Editing a minibinder against a DUF1579 domain-containing protein

The target was a DUF1579 domain-containing protein from Alphaproteobacteria.

Target sequence: MTMRTKLSLAISLASALTISDAAMGDDANAAAEDARYDFMLGVWELEAATMQPDQSLMPGTGVMTVYPVHEGQSLQADMQVEFEDGTGFIGTTMRTYDYANGNWAVSWIPAGAQAAAGAVANWQDDRMVEIWPAGEDRMGAFENTLTVSEITEDRFVVSADRHYVNGPTIEGVWRYVATRRSDDEMAH

Starting binder sequence: MKEKNAFGYDEEFLELWYELKEAIKKVKEEGTEESIEEFERLLNELKKENGDSSFFFPYEYFLLR

All structures and binding effects reported here were predicted by computation, and none was measured.

Variant 1 made N50D+Y61H in the starting design, the initial reference. Binder loop residue N50 grazed target D137 and R138, while Y61, in binder helix 3, lay against target G88, F89 and I90. With these edits, the binder was predicted to bind about equally well. H61 met target F89 and A111, suggesting that a smaller flat ring could also serve here. Neither edit was kept.

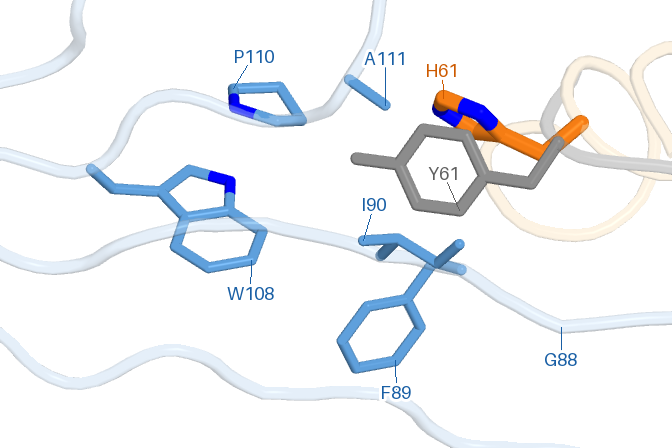
Y61H near target G88, F89, I90 and A111, with the old side chain gray, the new one orange and target residues blue. Here and below, any dashes link polar atoms that lie close in one sampled model; only those that persist from model to model count as bonds in the text.

Variant 2 was A6H+Y18S. Binder loop residue A6 touched target I170 and hydrogen-bonded through its backbone to target Q55; Y18, in binder helix 1, skimmed target D54. Compared with the reference, the variant showed a large loss of predicted affinity. H6 kept the backbone bond, but S18 had no stable partner, the binder shifted, and its F7 left target Y164. Crowding at position 6 or loss of the ring at 18 could have been responsible.

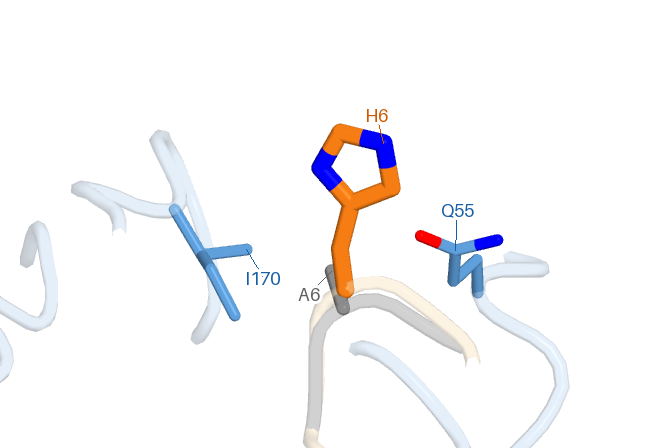
A6H beside target Q55 and I170.

Variant 3 was K21L+F55L. K21, in binder helix 1, formed a hydrogen bond with target Q52 and a salt bridge with target D85; binder loop residue F55 rested on target Q52 and P53. The computed effect on binding was strongly negative. The binder moved, leaving L21 scarcely in contact and L55 without a steady partner. Leucine could not replace lysine's polar bonds and probably lacked phenylalanine's reach.

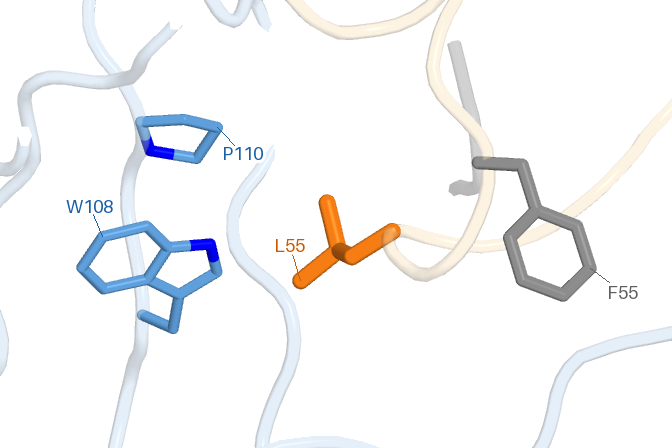
F55L with target W108 and P110, the old binder laid onto the new pose.

Variant 4 was W17T+E49L. W17, in binder helix 1, covered target Q52, P53 and D54, and binder loop residue E49 brushed target R138. Following these edits, the target was predicted to be bound far worse than by the reference. No reliable bound arrangement emerged, so new contacts could not be read. A small threonine would plausibly leave bare much of the proline-containing turn that tryptophan had covered.

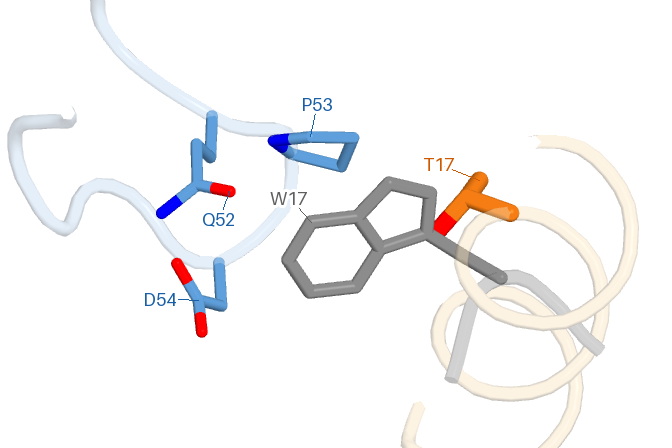
W17T with target Q52, P53 and D54.

Variant 5 was F7L+L14Q. Binder loop residue F7 sat among target M51, P53, Q55, Y164, I170 and V173; L14, in binder helix 1, touched target P53 and D54. This variant was predicted to bind less tightly than the reference. L7 fell short of target Y164 and V173, and Q14 retained only target D54. Both edits reduced nonpolar contact, and the largely hydrophobic pocket seemed better filled by a ring.

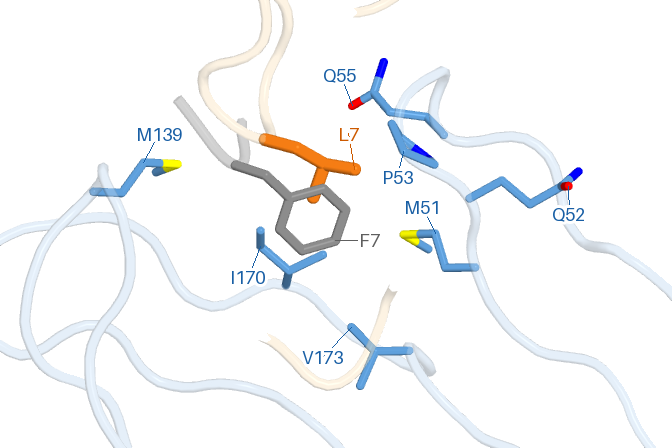
F7L among target M51, P53, Q55, I170 and V173.

Variant 6 was E49M+Y61I. Binder E49 lay at the fringe of target R138, and binder Y61 covered target G88, F89 and I90. With this pair in place, the binder was expected to bind worse. M49 made a backbone hydrogen bond to target R138, but the pose changed and I61 touched only target T87. Branched isoleucine may have fitted the target strand less well than a flat ring.

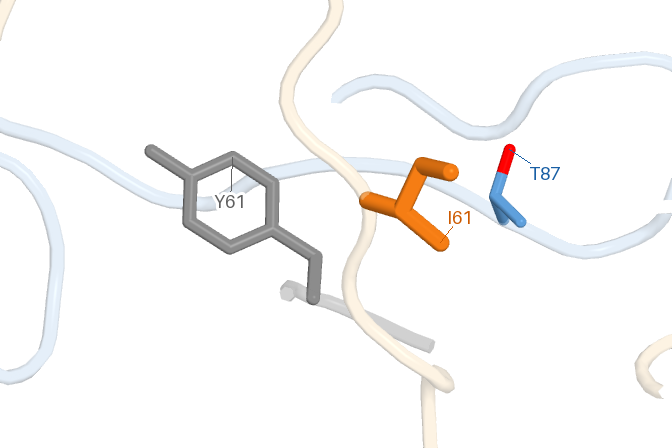
Y61I near target T87, the old binder laid onto the new pose.

Variant 7 was D10Y+L14V. Binder loop residue D10 had only glancing contact with target R138, whereas binder L14 leaned on target P53 and D54. Relative to the reference, predicted affinity fell sharply. The binder could not be placed with confidence, so contacts offered no explanation. Valine may have been too short and less suited to a helix, or removing an acid near the arginine may have hurt.

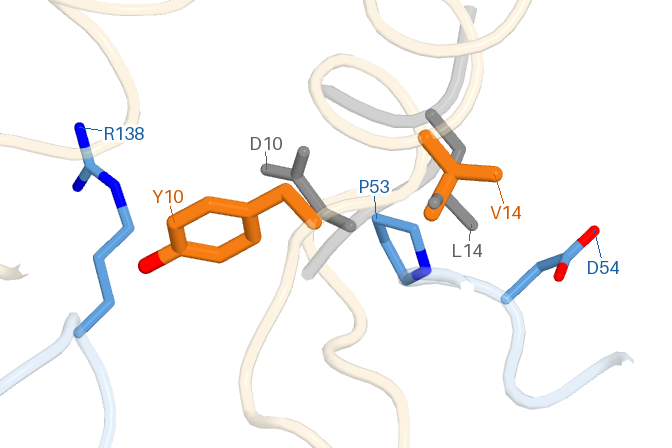
D10Y+L14V with target P53, D54 and R138.

Variant 8 was F57N+F62M, both in binder helix 3. F57 had rested against target P110, and F62 against target G86 and T87. The modelled effect on binding was negative. N57 found no lasting contact, M62 kept only target T87, and the binder shifted, its F55 losing target P53 and meeting target W132. Aromatic faces pack well against proline, an interaction that a small polar asparagine probably could not reproduce.

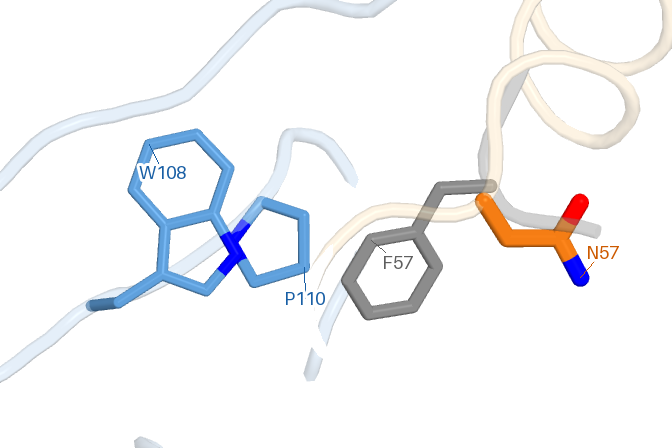
F57N near target W108 and P110.

Variant 9 was W17N+R65Y. Binder W17 lay over target Q52, P53 and D54, and the binder's terminal R65 hydrogen-bonded to the backbone of target G86. After these edits, the target was expected to be bound far more weakly than by the reference. The complex again had no dependable pose. Both variants that shrank W17 ended this way, which suggested an anchoring role, although each carried another edit.

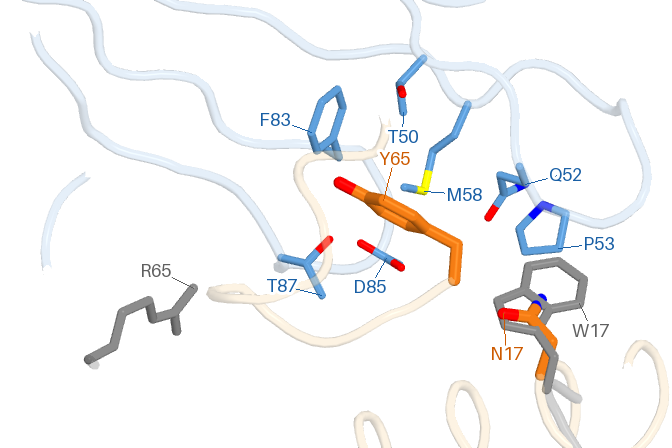
W17N+R65Y with target Q52, P53, D85 and T87, the variant laid onto the earlier design's pose.

Variant 10 was N5T+A6I, in the binder's opening loop. N5 hydrogen-bonded to the backbone of target P53 and touched target Q55; A6 bonded through its backbone to that glutamine and touched target I170. The variant was computed to bind less tightly than the reference. Both hydrogen bonds survived and local packing increased, so these contacts did not explain the loss. Adjacent beta-branched residues may have strained the loop.

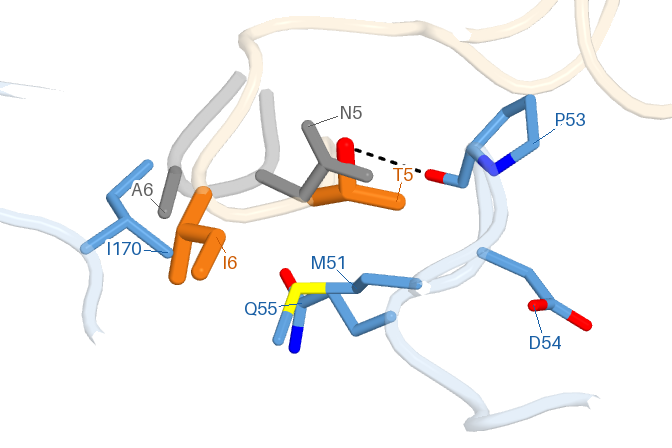
N5T+A6I beside target P53, D54, Q55 and I170.

Variant 11 was F13W+I24F, both in binder helix 1. F13 had only just reached target P53 and R138, as had I24 with target D85 and T87. With these edits, the binder was predicted to bind better. W13 settled on target P53 and F24 on target G86 and T87, while binder W17 and F62 gave up some contact. The larger aromatic side chains probably closed gaps, though their contributions were not separated. This variant became the reference.

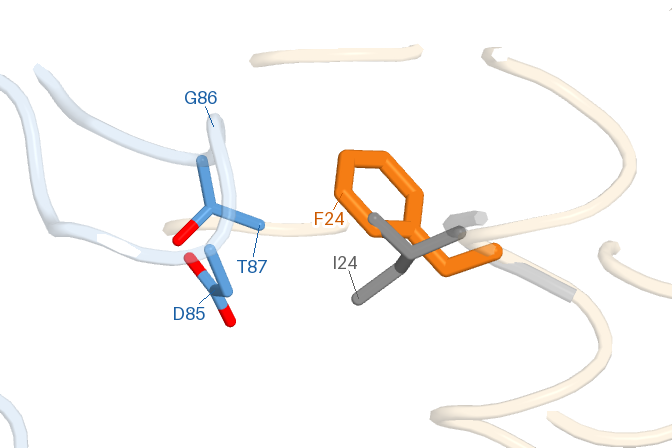
I24F beside target D85, G86 and T87.

Variant 12 was W13Y+Y61F. In the new reference, binder W13 touched target P53, and binder Y61 spanned target G88, F89, I90 and A111. Against that reference, the variant showed a loss of predicted affinity. F61 kept the same partners, whereas Y13 traded target P53 for R138. Reduced coverage of the proline seemed the likelier cause.

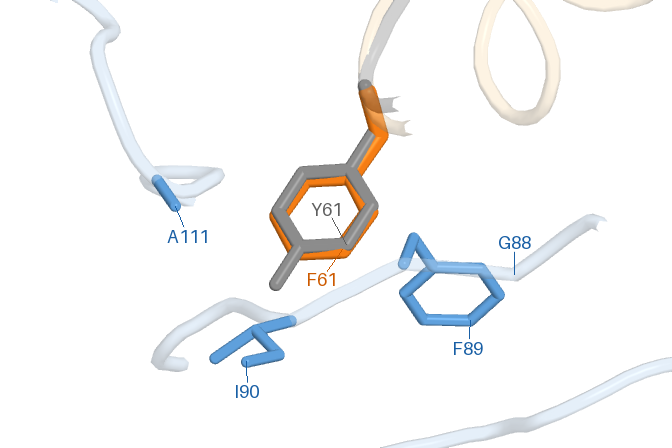
Y61F against target G88, F89, I90 and A111.

Variant 13 was N50D+Y61F. Binder N50 lightly touched target D137 and R138, and binder Y61 lay on target G88 to I90 and A111. The predicted effect on binding was roughly neutral. D50 formed a salt bridge with target R138, which also bonded to the backbones of binder G8 and E49, and F61 preserved the ring's contacts. The new polar bonds may only have repaid the cost of displacing water. The reference stood.

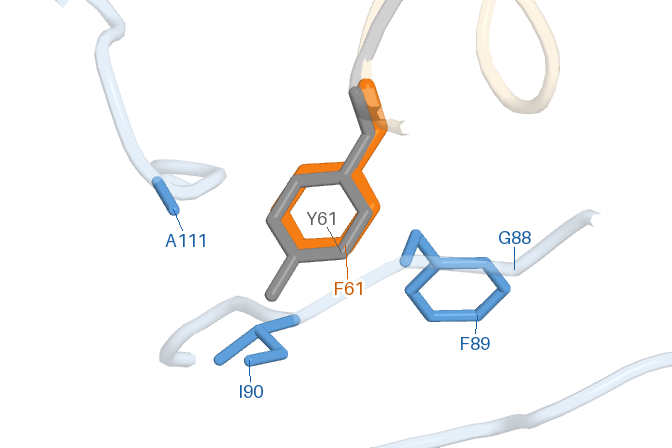
Y61F with target G88, F89, I90 and A111.

Variant 14 was W13F+E49M. Binder W13 rested on target P53, and binder E49 grazed target R138. Following these edits, the target was predicted to be bound worse than by the reference. F13 lay against target R138 instead of P53, while M49 stayed marginal. As with tyrosine, a smaller ring at 13 apparently covered the proline poorly, although a cost from E49M could not be excluded.

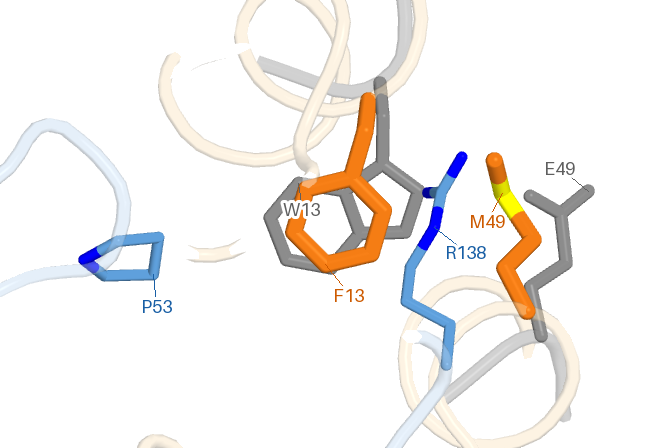
W13F+E49M near target P53 and R138.

Variant 15 was S54G+Y61F. Binder loop residue S54 skimmed target R162, and binder Y61 covered target G88, F89, I90 and A111. This variant was predicted to bind more tightly than the reference. F61 held the same patch and G54 had no stable contact. Nearby, binder E49 gained a backbone-to-backbone hydrogen bond with target R138, and binder D52 met target G135 and bonded to the backbone of target E136. Since Y61F had accompanied no earlier gain, glycine's flexibility may have helped the loop settle, but it was not tested alone. Both edits entered the reference.

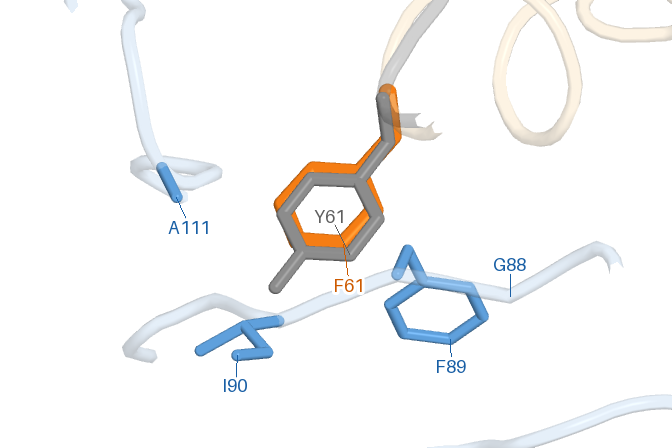
Y61F alongside target G88, F89, I90 and A111.

Variant 16 was F57L+Y59K, in binder helix 3. F57 had contacted target F89 and P110, and Y59 target T87. With these edits, the binder was expected to bind far worse. Neither new side chain held a steady contact, the binder moved, and the recently gained bonds from binder E49 and D52 disappeared. The rings probably helped seat this helix, and with it the neighboring loop.

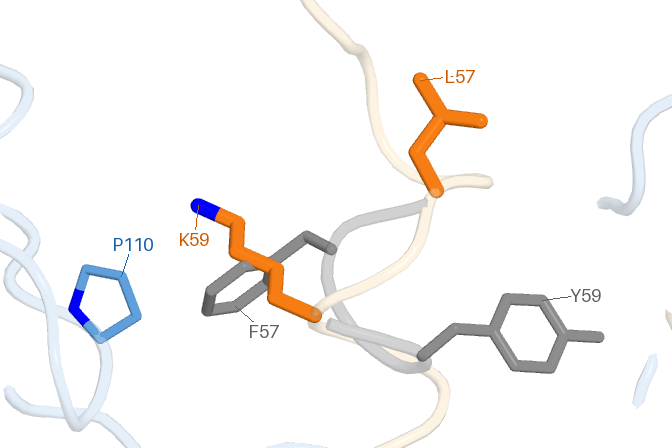
F57L+Y59K near target P110, the old binder laid onto the new pose.

Variant 17 was N50D+D52N. Binder N50 now leaned on target R138, while D52, in the same loop, touched target G135 and E136 and bonded to the latter's backbone. Compared with the reference, predicted affinity was essentially unchanged. D50 and N52 made backbone-to-backbone bonds with target R138 and E136 respectively, while binder E49 lost its own. Reliance on main-chain bonds may explain the tolerance for moving a charge. The edits were not kept.

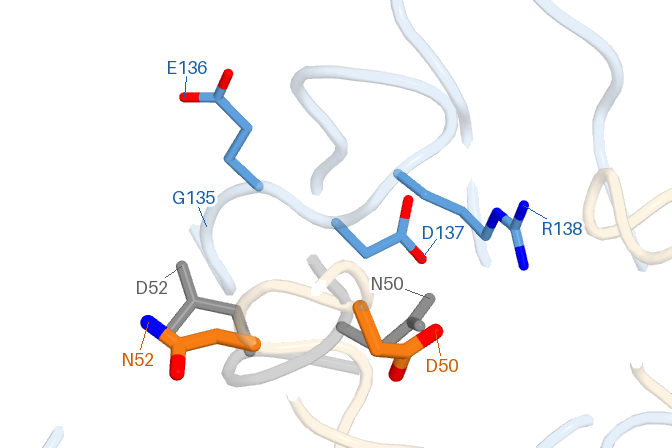
N50D+D52N along target G135, E136, D137 and R138.

Variant 18 was W13Y+D52N. Binder W13 lay against target P53 and R138, and binder D52 engaged target G135 and E136. The variant was modelled as binding less tightly than the reference. N52 bonded through its backbone to target E136, but Y13 merely brushed target R138, and binder K21 lost its salt bridge to target D85. D52N had been tolerated alongside N50D, so losing tryptophan was the more probable cause.

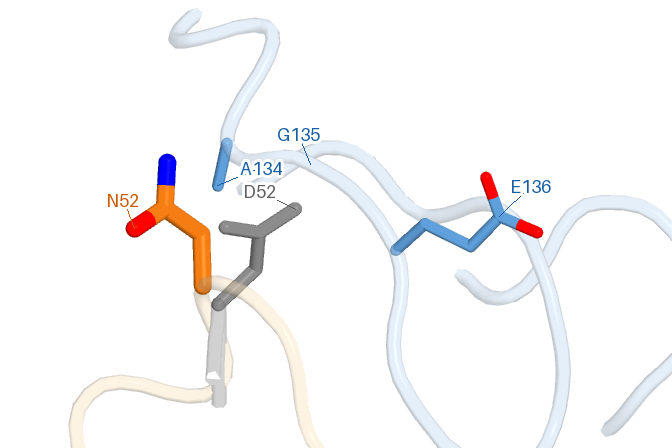
D52N beside target A134, G135 and E136.

The best design overall was variant 15, carrying F13W+I24F+S54G+Y61F. It was predicted to bind far better than the start, with a confidently modelled interface.

Final binder sequence: MKEKNAFGYDEEWLELWYELKEAFKKVKEEGTEESIEEFERLLNELKKENGDSGFFFPYEFFLLR

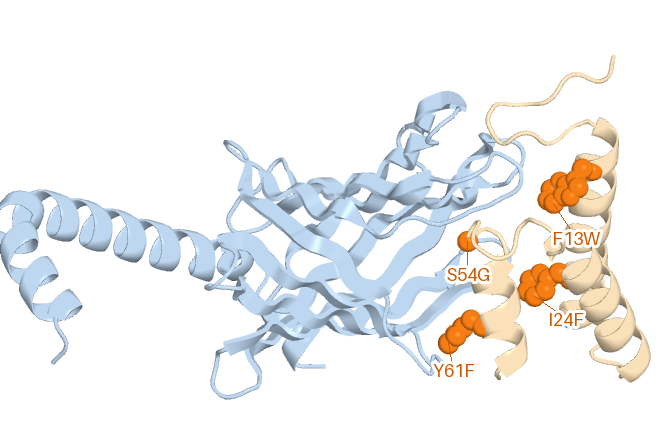
The whole final complex, with the target pale blue, the binder pale orange and the side chains that differ from the start as orange spheres.

The predictions favored broad aromatic coverage of this target, though paired edits left each position's role an inference. Around target P53, they favored tryptophan at binder positions 13 and 17, leucine at 14 and phenylalanine at 55, with binder F7 reaching the pocket lined by target M51, Y164, I170 and V173. Along target G86 to I90 and nearby P110, they favored rings at binder positions 24, 57, 59 and 61, the last needing no hydroxyl.

Polar support in the preferred design came from binder K21, paired with target Q52 and D85, from binder Y18 at target D54, and from loop hydrogen bonds to target P53, Q55, E136 and R138. Those binder loops fared best with small residues, alanine at 6 and glycine at 54, while an acid at 50 brought no evident gain. The predictions disfavored variants that added bulk at 6, removed the charge at 21, or replaced the central aromatic residues with aliphatic or small polar side chains.